Q: The target is a MORN repeat protein from the Terrabacteria group, possibly a single domain: MIRVDEDDLDSEPYGPVLHREKPFTGETEDRLPDGTLVSRTTYVNGLPDGPEKEWYNDGSLRSEGQFQRGVPVGVQRTWNPDGNLVREIEFSDGGRVLHRRGFDTAGNVLWEDAG

The starting design is a 64-residue minibinder: DYDYDAVSVFLEDPNGNRYFLLASYHPYYVGGRLRIKYKIRIFRVDDDGNLSFFAYDRFTVYID

In silico complex, binder last:
Amino acid sequence: MIRVDEDDLDSEPYGPVLHREKPFTGETEDRLPDGTLVSRTTYVNGLPDGPEKEWYNDGSLRSEGQFQRGVPVGVQRTWNPDGNLVREIEFSDGGRVLHRRGFDTAGNVLWEDAG
Amino acid sequence: DYDYDAVSVFLEDPNGNRYFLLASYHPYYVGGRLRIKYKIRIFRVDDDGNLSFFAYDRFTVYID
């Protein structure tokens, strides 16, 4: 699997991401100017496909989720910097938003809706 | 329905087209000046609620 810095990819907002004028397949790393890794995304043919993770600037996990053929699938989770789960978004296999929830720091549901 | 998550938002344009937006934000400082790096994915929402890729953009906002 090829891993590149996301700044090395070419993209129009409305098309697949390209590497050297071809749809990219591999992993990207997105970094702040000081080198801090803030996200890693898996692509197939220029679209997100597979896992994506994001981190806070101190390296703690901020979010993780999955894509399939460019759309999110499964459950995307987001944590605050202290490691508490704060949000979940559940997607169908086709990318339909099924359910969204937010949590307080004690783990109680603060809000939810059905997509 | 206005209840939305700061990372995920449903939108409608003036022509009635529906979109779903996933956003990622990373604040950081350079010389005491705030920068915010955004990564935004936008999906078209069809009549059945299914998403399809519409747009992807990354940019930095400079504060102060």

Where do they meet?

A: Four binder strands lie against the target's strands and loops. That surface mixes acidic residues (Glu6, Asp30, Glu52, Glu54), arginines (Arg62, Arg96, Arg100) and nonpolar ones (Leu47, Phe67, Val71, Pro72). All structures and outcomes here are computed, not measured in a lab. Each design carries replacements in the binder and is compared with the reference, the best design so far.

Q: Rate p.Ser24Ile/p.Lys39Arg/p.Arg41Glu: helps, hurts, or neutral? Ser24 hydrogen-bonds to target Glu54, while Lys39 and Arg41 form salt bridges with target Glu52.

A: It hurts, in the prediction. Arg39 gains salt bridges, but Ile24 loses the hydrogen bond and Glu41 sits near target Glu52, where like charges probably repel.

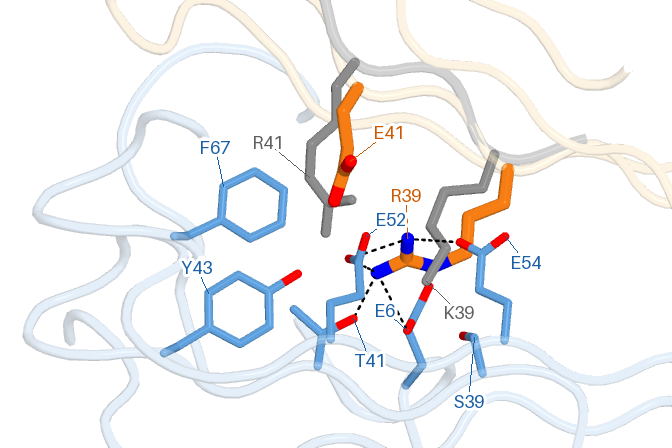
p.Lys39Arg/p.Arg41Glu near target Glu6, Glu52 and Glu54, with old side chains gray, new ones orange and target residues blue. Each close-up shows one of several predicted models, with close polar atoms joined by dashes; the text goes by what most predictions agree on, which may be fewer bonds.

Q: Does p.Ser8Val/p.Lys37Asp/p.Asn50Leu give the target a stronger partner? Ser8 hydrogen-bonds to target Arg100, Lys37 pairs with target Asp30, and Asn50 makes little contact.

A: No, a weaker one is predicted. Val8 and Leu50 pack against target Ile89 and Arg96, which apparently cannot make up for the lost hydrogen bonds and salt bridge.

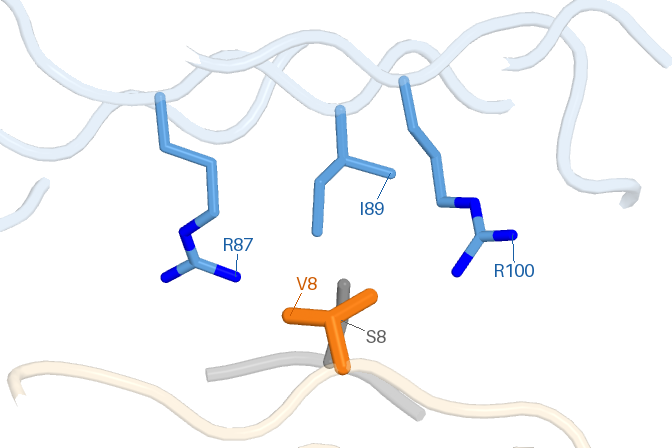
p.Ser8Val with target Arg87, Ile89 and Arg100.

Q: Does p.Asp3Asn/p.Phe10Met/p.Gly49Arg/p.Arg58Leu make a weaker binder? Phe10 rests on target Val97 and Arg100, and Arg58 pairs with target Glu6, Asp7 and Asp30. The other two hardly engage.

A: Yes, predicted weaker. Met10 loses contact, Leu58 cannot form salt bridges, and Arg49 brings positive charge beside target Arg96. Any of these could contribute.

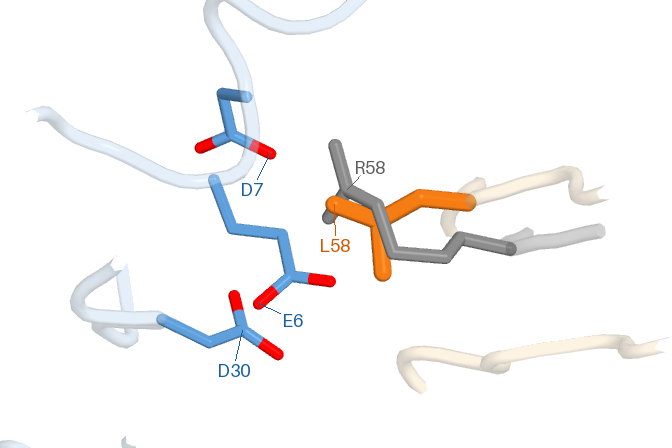
p.Arg58Leu with target Glu6, Asp7 and Asp30.

Q: Rate p.Tyr25Asp/p.His26Tyr/p.Phe54Met/p.Arg58Tyr. Tyr25's backbone bonds to target Arg62, His26 and Phe54 touch target Val38 and Tyr14, and Arg58 has its salt bridges.

A: Neutral, as modelled, so the reference stays. Asp25 pairs with target Arg62, while Tyr26 and Tyr58 hydrogen-bond to target Glu54 and Asp7, perhaps offsetting the lost bridges.

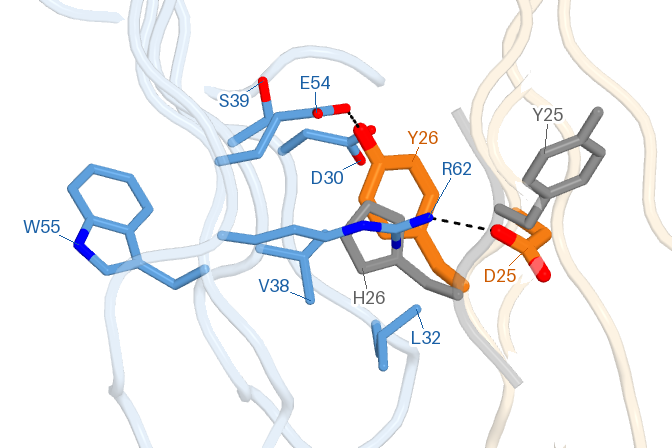
p.Tyr25Asp/p.His26Tyr with target Val38, Glu54 and Arg62.

Q: Is p.Tyr25Phe/p.Phe43Tyr/p.Leu51Phe a stronger partner? Tyr25 bonds through its backbone, Phe43 and Leu51 share target Val71 and Pro72, and Leu51 also reaches target Phe91.

A: No, a far weaker one is predicted. Tyr43 bonds to the backbone of target Gly70, but Phe51 leaves target Pro72 and Phe91, and binder Ser8 loses its bonds. Larger side chains may fit this patch poorly.

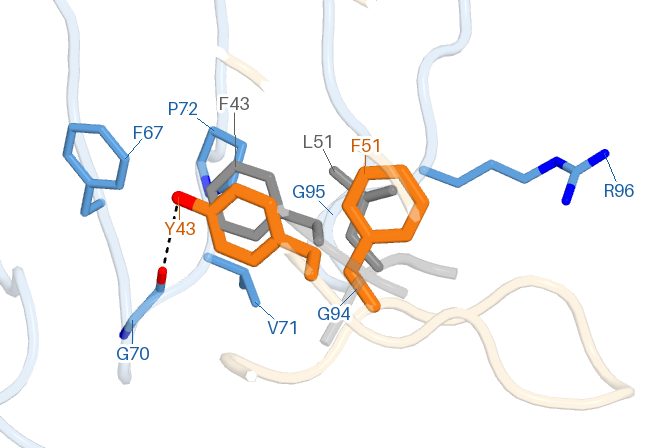
p.Phe43Tyr/p.Leu51Phe with target Gly70, Val71 and Pro72.

Q: Does p.Tyr4Asp/p.His26Phe/p.Arg41Phe/p.Phe54Lys weaken binding? Tyr4 is free, His26 touches target Val38, Arg41 meets target Tyr43, Glu52 and Phe67, and Phe54 lies on target Tyr14.

A: Not weaker; predicted stronger, in fact, and it becomes the reference. Phe26 covers target Val38, Glu54 and Arg62, and Phe41 meets target Pro48 and Phe67. Lys54 keeps its contact and adds a backbone bond to target Gly15. Broader nonpolar packing may outweigh the lost salt bridges, though no replacement is isolated.

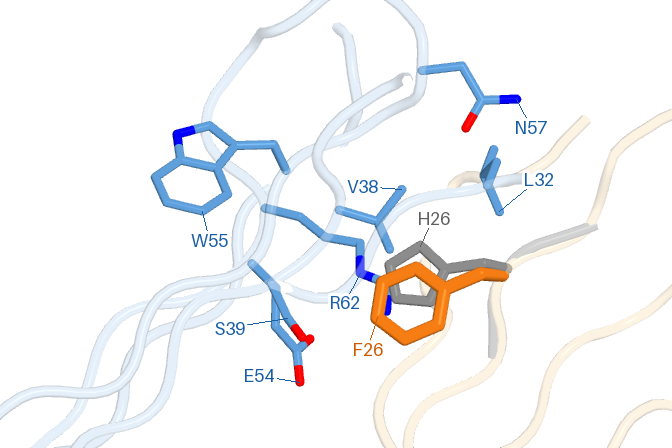
p.His26Phe with target Val38, Glu54 and Arg62.

Q: Rate p.Tyr2Met/p.Asp5Thr/p.Asn50Leu/p.Phe53Arg. Only Phe53 has substantial contacts, with target Gly15, Leu47, Pro48 and Gly70.

A: It hurts badly, in the prediction. Thr5 bonds to target Arg62, but Arg53 only skims the ring's former patch, which probably suits a charged chain poorly.

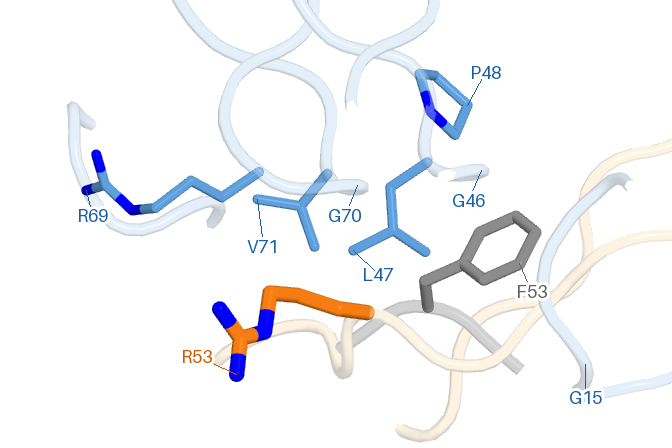
p.Phe53Arg with target Leu47, Pro48 and Gly70.

Q: Is p.Ala6Leu/p.Asn50Arg/p.Ser52Val a stronger partner? The old residues just brush target Arg87, Arg96 and Val71, respectively.

A: No, predicted weaker. Leu6 and Val52 add no real contact, Arg50 may be repelled by target Arg96, and binder Tyr56 loses its backbone bond to target Pro13.

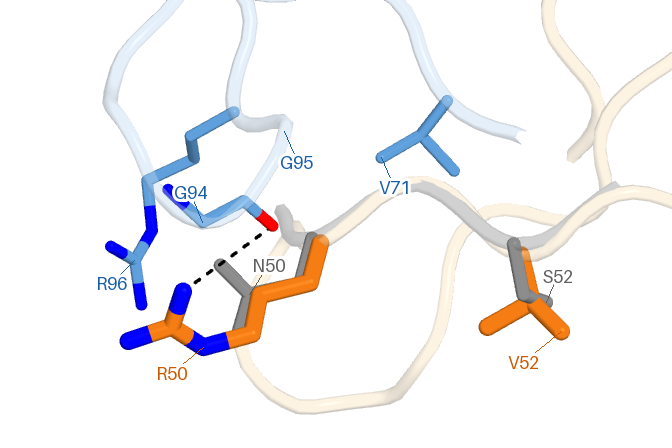
p.Asn50Arg/p.Ser52Val with target Val71 and Arg96.

Q: Does p.Asp4Glu/p.Leu22Lys/p.Asn50Gln/p.Phe53Leu weaken binding? Leu22 touches target Pro72, Phe53 covers its patch, and the others are peripheral.

A: Yes, predicted much weaker. Lys22 trades its packing for a salt bridge with target Glu54, and Leu53 retains only target Gly70. Being nonpolar may not be enough at 53.

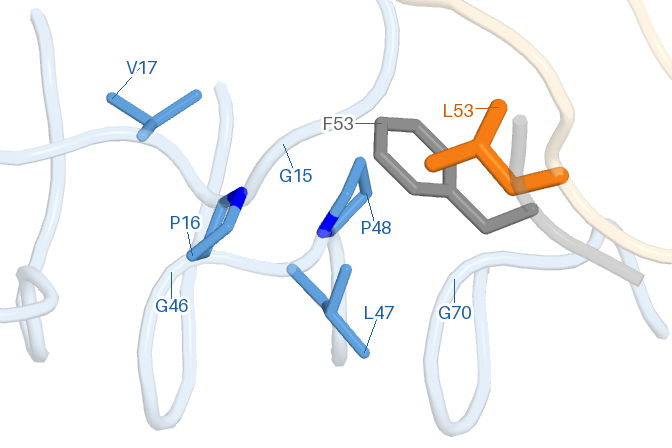
p.Phe53Leu with target Leu47, Pro48 and Gly70.

Q: Rate p.Ala6Phe/p.Phe26His/p.Tyr28Asp/p.Phe41Arg. Ala6 is peripheral, Tyr28 lies on target Leu32 and Pro33, and Phe26 and Phe41 pack around target Val38 and Pro48.

A: It is predicted to hurt. Phe6 gains packing and Arg41 regains its salt bridge, but target Val38, Pro33 and Pro48 lose their ring partners, the likely cost.

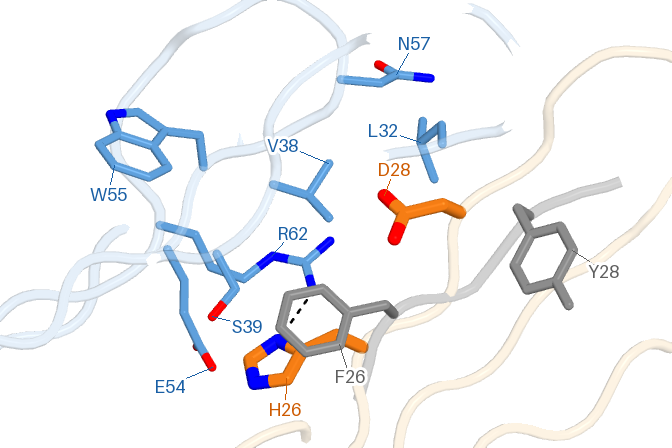
p.Phe26His/p.Tyr28Asp with target Leu32, Val38 and Arg62.

Q: Is p.Val9Ile/p.Phe20Ile/p.Lys37Leu/p.Phe53Glu a stronger partner? Val9 is peripheral, Phe20 touches target Phe91 and Val97, Lys37 pairs with target Asp30, and Phe53 covers target Leu47 and Pro48.

A: No, predicted far weaker. The binder's placement is too uncertain to read contacts, though removing two rings and a salt bridge is a plausible cause.

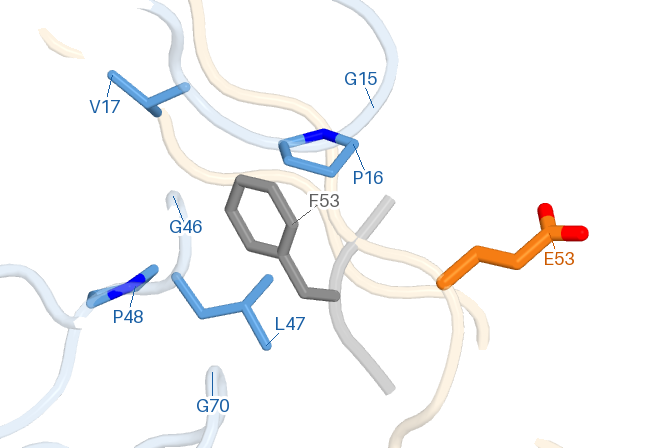
p.Phe53Glu laid onto the reference's pose, with target Leu47, Pro48 and Gly70.

Q: Does p.Tyr2Arg/p.Phe26Ser/p.Tyr28Leu/p.Phe43Arg weaken binding? Tyr2 is free, while the other rings cover target Val38, Leu32 and Val71, among others.

A: Yes, predicted much weaker, and the binder shifts. Ser26 bonds to target Glu54 and Leu28 finds new packing, but Arg43 hardly engages. The lost rings probably helped hold the binder in place.

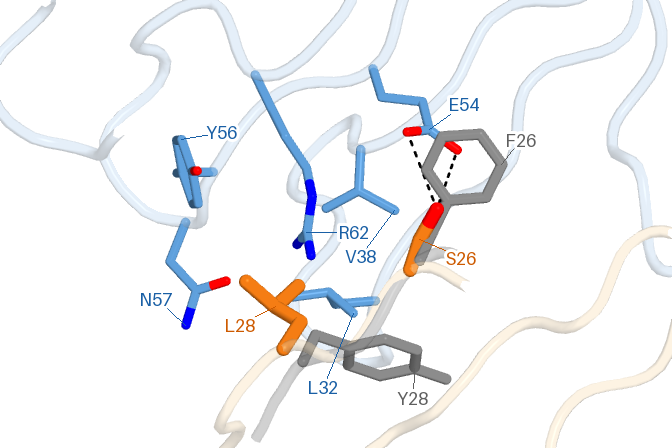
p.Phe26Ser/p.Tyr28Leu, with the old binder laid onto the new pose, near target Leu32, Val38 and Glu54.

Q: Rate p.Lys37Leu/p.Phe41Trp/p.Phe43Tyr/p.Tyr56Phe. Lys37 pairs with target Asp30, both phenylalanines touch target Phe67, and Tyr56 contacts target Glu6, Pro13 and Val17.

A: It hurts greatly, as modelled. Trp41 and Tyr43 still pack but leave target Phe67, Leu37 loses the salt bridge, and Phe56 loses its hydrogen bonds. Keeping rings aromatic seems insufficient.

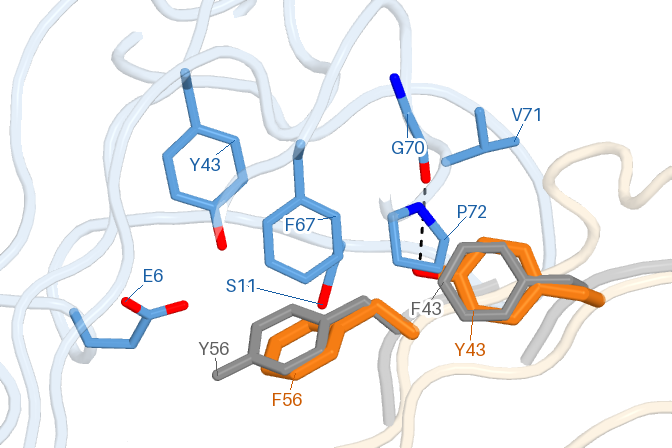
p.Phe43Tyr/p.Tyr56Phe with target Glu6, Gly70 and Val71.

Q: Is p.Asp4Glu/p.Lys39Thr/p.Phe41Asp/p.Tyr56His a stronger partner? Asp4 is peripheral, Lys39 pairs with target Asp30, Phe41 meets target Pro48 and Phe67, and Tyr56 bonds to target Glu6.

A: No, predicted far weaker. Thr39 loses the salt bridge, Asp41 scarcely makes contact, and His56 moves onto Phe41's former partners. Several anchors probably fail together.

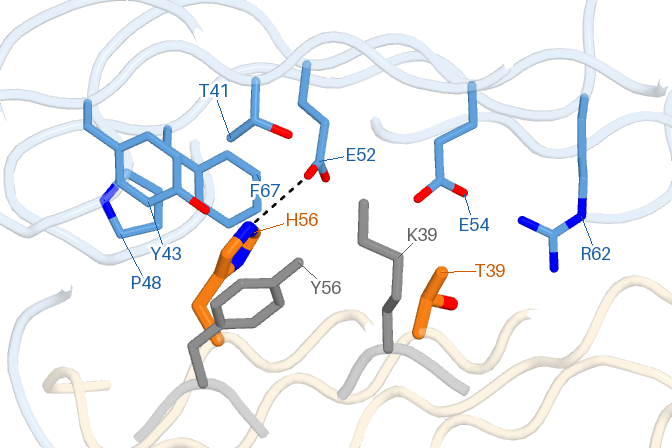
p.Lys39Thr/p.Tyr56His with target Pro48, Glu52, Glu54 and Phe67.

Q: Does p.Phe26Ile/p.Tyr28Met/p.Phe53Ala weaken binding? These rings lie on target Val38, Leu32 and Leu47, among others.

A: Yes, predicted much weaker, with no reliable placement. The new side chains are nonpolar but presumably cannot replace the rings' broad faces.

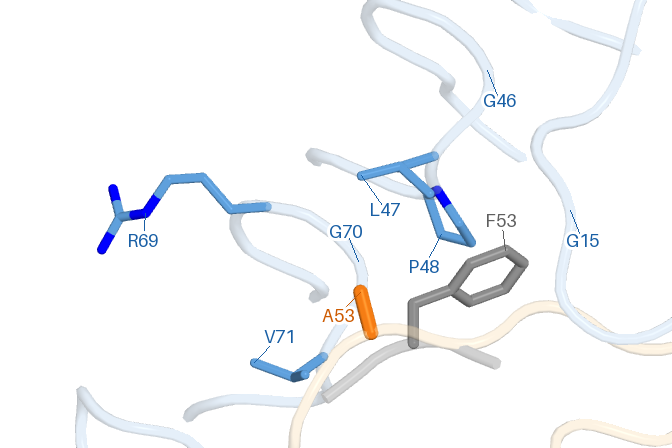
p.Phe53Ala with target Leu47, Pro48 and Gly70.

Q: Rate p.Ala6Lys/p.Tyr25Gln/p.Val30Glu. Ala6 grazes target Arg87, Tyr25's backbone bonds to target Arg62, and Val30 is free.

A: It helps, in the prediction, and becomes the reference. Lys6 forms a salt bridge with target Glu54 and a backbone bond to target Arg87, Gln25 keeps its bond, and Glu30 barely engages. Lys6 plausibly adds an anchor without costing one, but it is not tested alone.

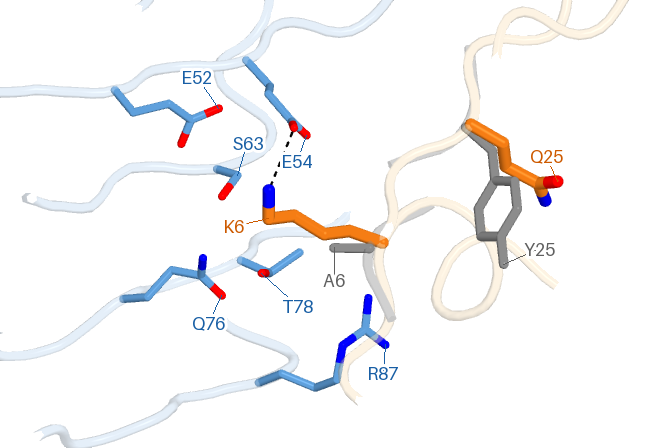
p.Ala6Lys/p.Tyr25Gln with target Glu54, Ser63 and Arg87.

Q: Is p.Val9Ala/p.Ala23Ile/p.Phe53Tyr a stronger partner? The first two hardly engage, and Phe53 covers target Leu47, Pro48 and Gly70.

A: No, an equivalent one is predicted, so the reference stays. Tyr53 keeps that packing and bonds to the backbone of target Gly15. The ring seems to be what matters.

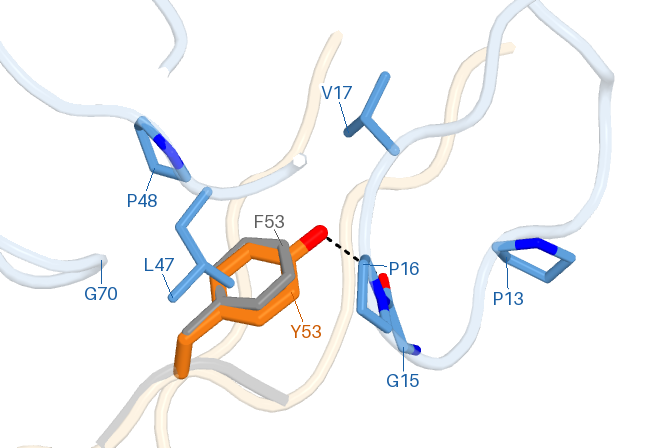
p.Phe53Tyr with target Gly15, Leu47, Pro48 and Gly70.

Q: Does p.Asp5Leu/p.Ser24Thr/p.Leu51Asn/p.Arg58Leu weaken binding? Asp5 and Arg58 pair with target Arg62 and Glu6, Ser24 bonds to target Glu54, and Leu51 touches target Val71 and Pro72.

A: Yes, predicted much weaker. Both salt bridges go, and Asn51 trades that packing for bonds to the target's backbone. Thr24's extra hydrogen bond apparently cannot compensate.

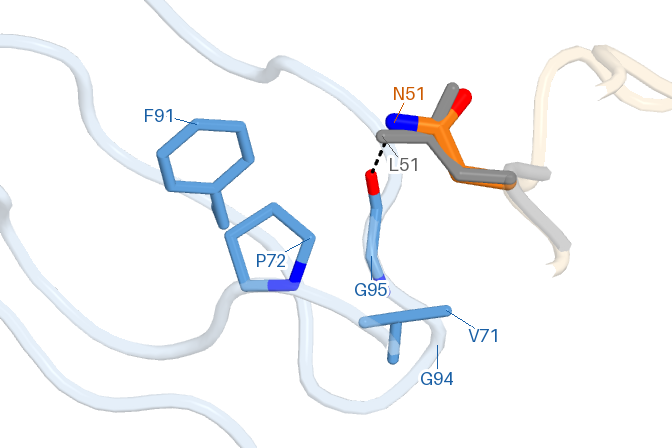
p.Leu51Asn with target Val71, Pro72 and Gly95.

Q: Rate p.Asp3Asn/p.Asn50Met/p.Ala55Asp. Asp3's backbone bonds to target Arg87, Asn50 is peripheral, and Ala55 rests on target Tyr14.

A: It is predicted to hurt. Asn3 keeps its bond and Met50 gains packing, but Asp55 leaves target Tyr14 and both its neighbors lose backbone bonds. A charge there may unsettle the strand.

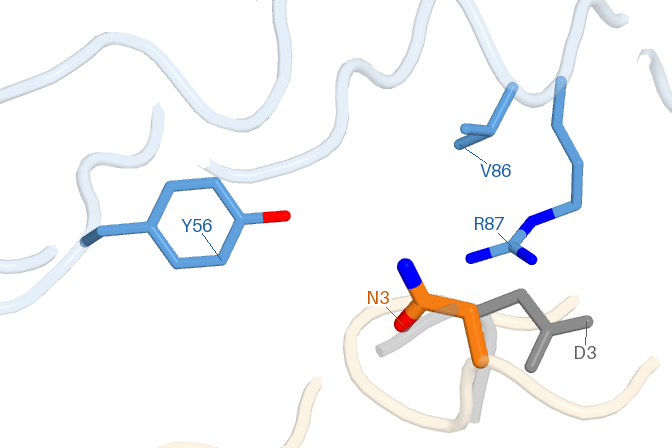
p.Asp3Asn with target Val86 and Arg87.

Q: Which design is best overall?

A: The one carrying p.Tyr4Asp/p.Ala6Lys/p.Tyr25Gln/p.His26Phe/p.Val30Glu/p.Arg41Phe/p.Phe54Lys. It has a confidently modelled interface and is predicted to bind better than the start.

Its sequence is: DYDDDKVSVFLEDPNGNRYFLLASQFPYYEGGRLRIKYKIFIFRVDDDGNLSFKAYDRFTVYID

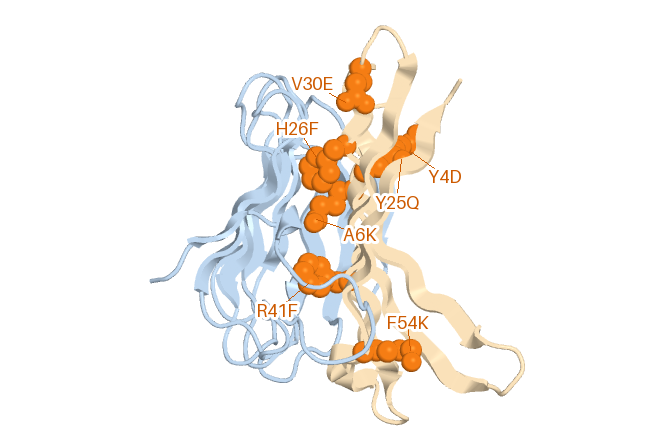
The final complex, with the target pale blue, the binder pale orange and side chains that differ from the start as orange spheres.

Q: What does this target want from a binder?

A: Replacements always come in groups, so preferences at single positions are inferences. The predictions favor rings on the target's nonpolar patches: binder Phe26 on Val38, Tyr28 on Leu32 and Pro33, Phe41 and Phe43 around Phe67, Phe10 and Phe20 on Val97, and Phe or Tyr at 53 on Leu47 and Pro48. Binder Leu51 suits target Val71 and Pro72.

Around these, they favor positive side chains at binder positions 6, 37, 39 and 58 facing the target's acids, and Asp5 facing target Arg62. Binder Ser8 and Tyr56 supply hydrogen bonds, and a small Ala55 sits within a stretch bonded to the target's backbone.

They disfavor shrinking those rings or replacing them with charges, enlarging binder positions 43 and 51, and placing like charges beside target Glu52 or Arg96.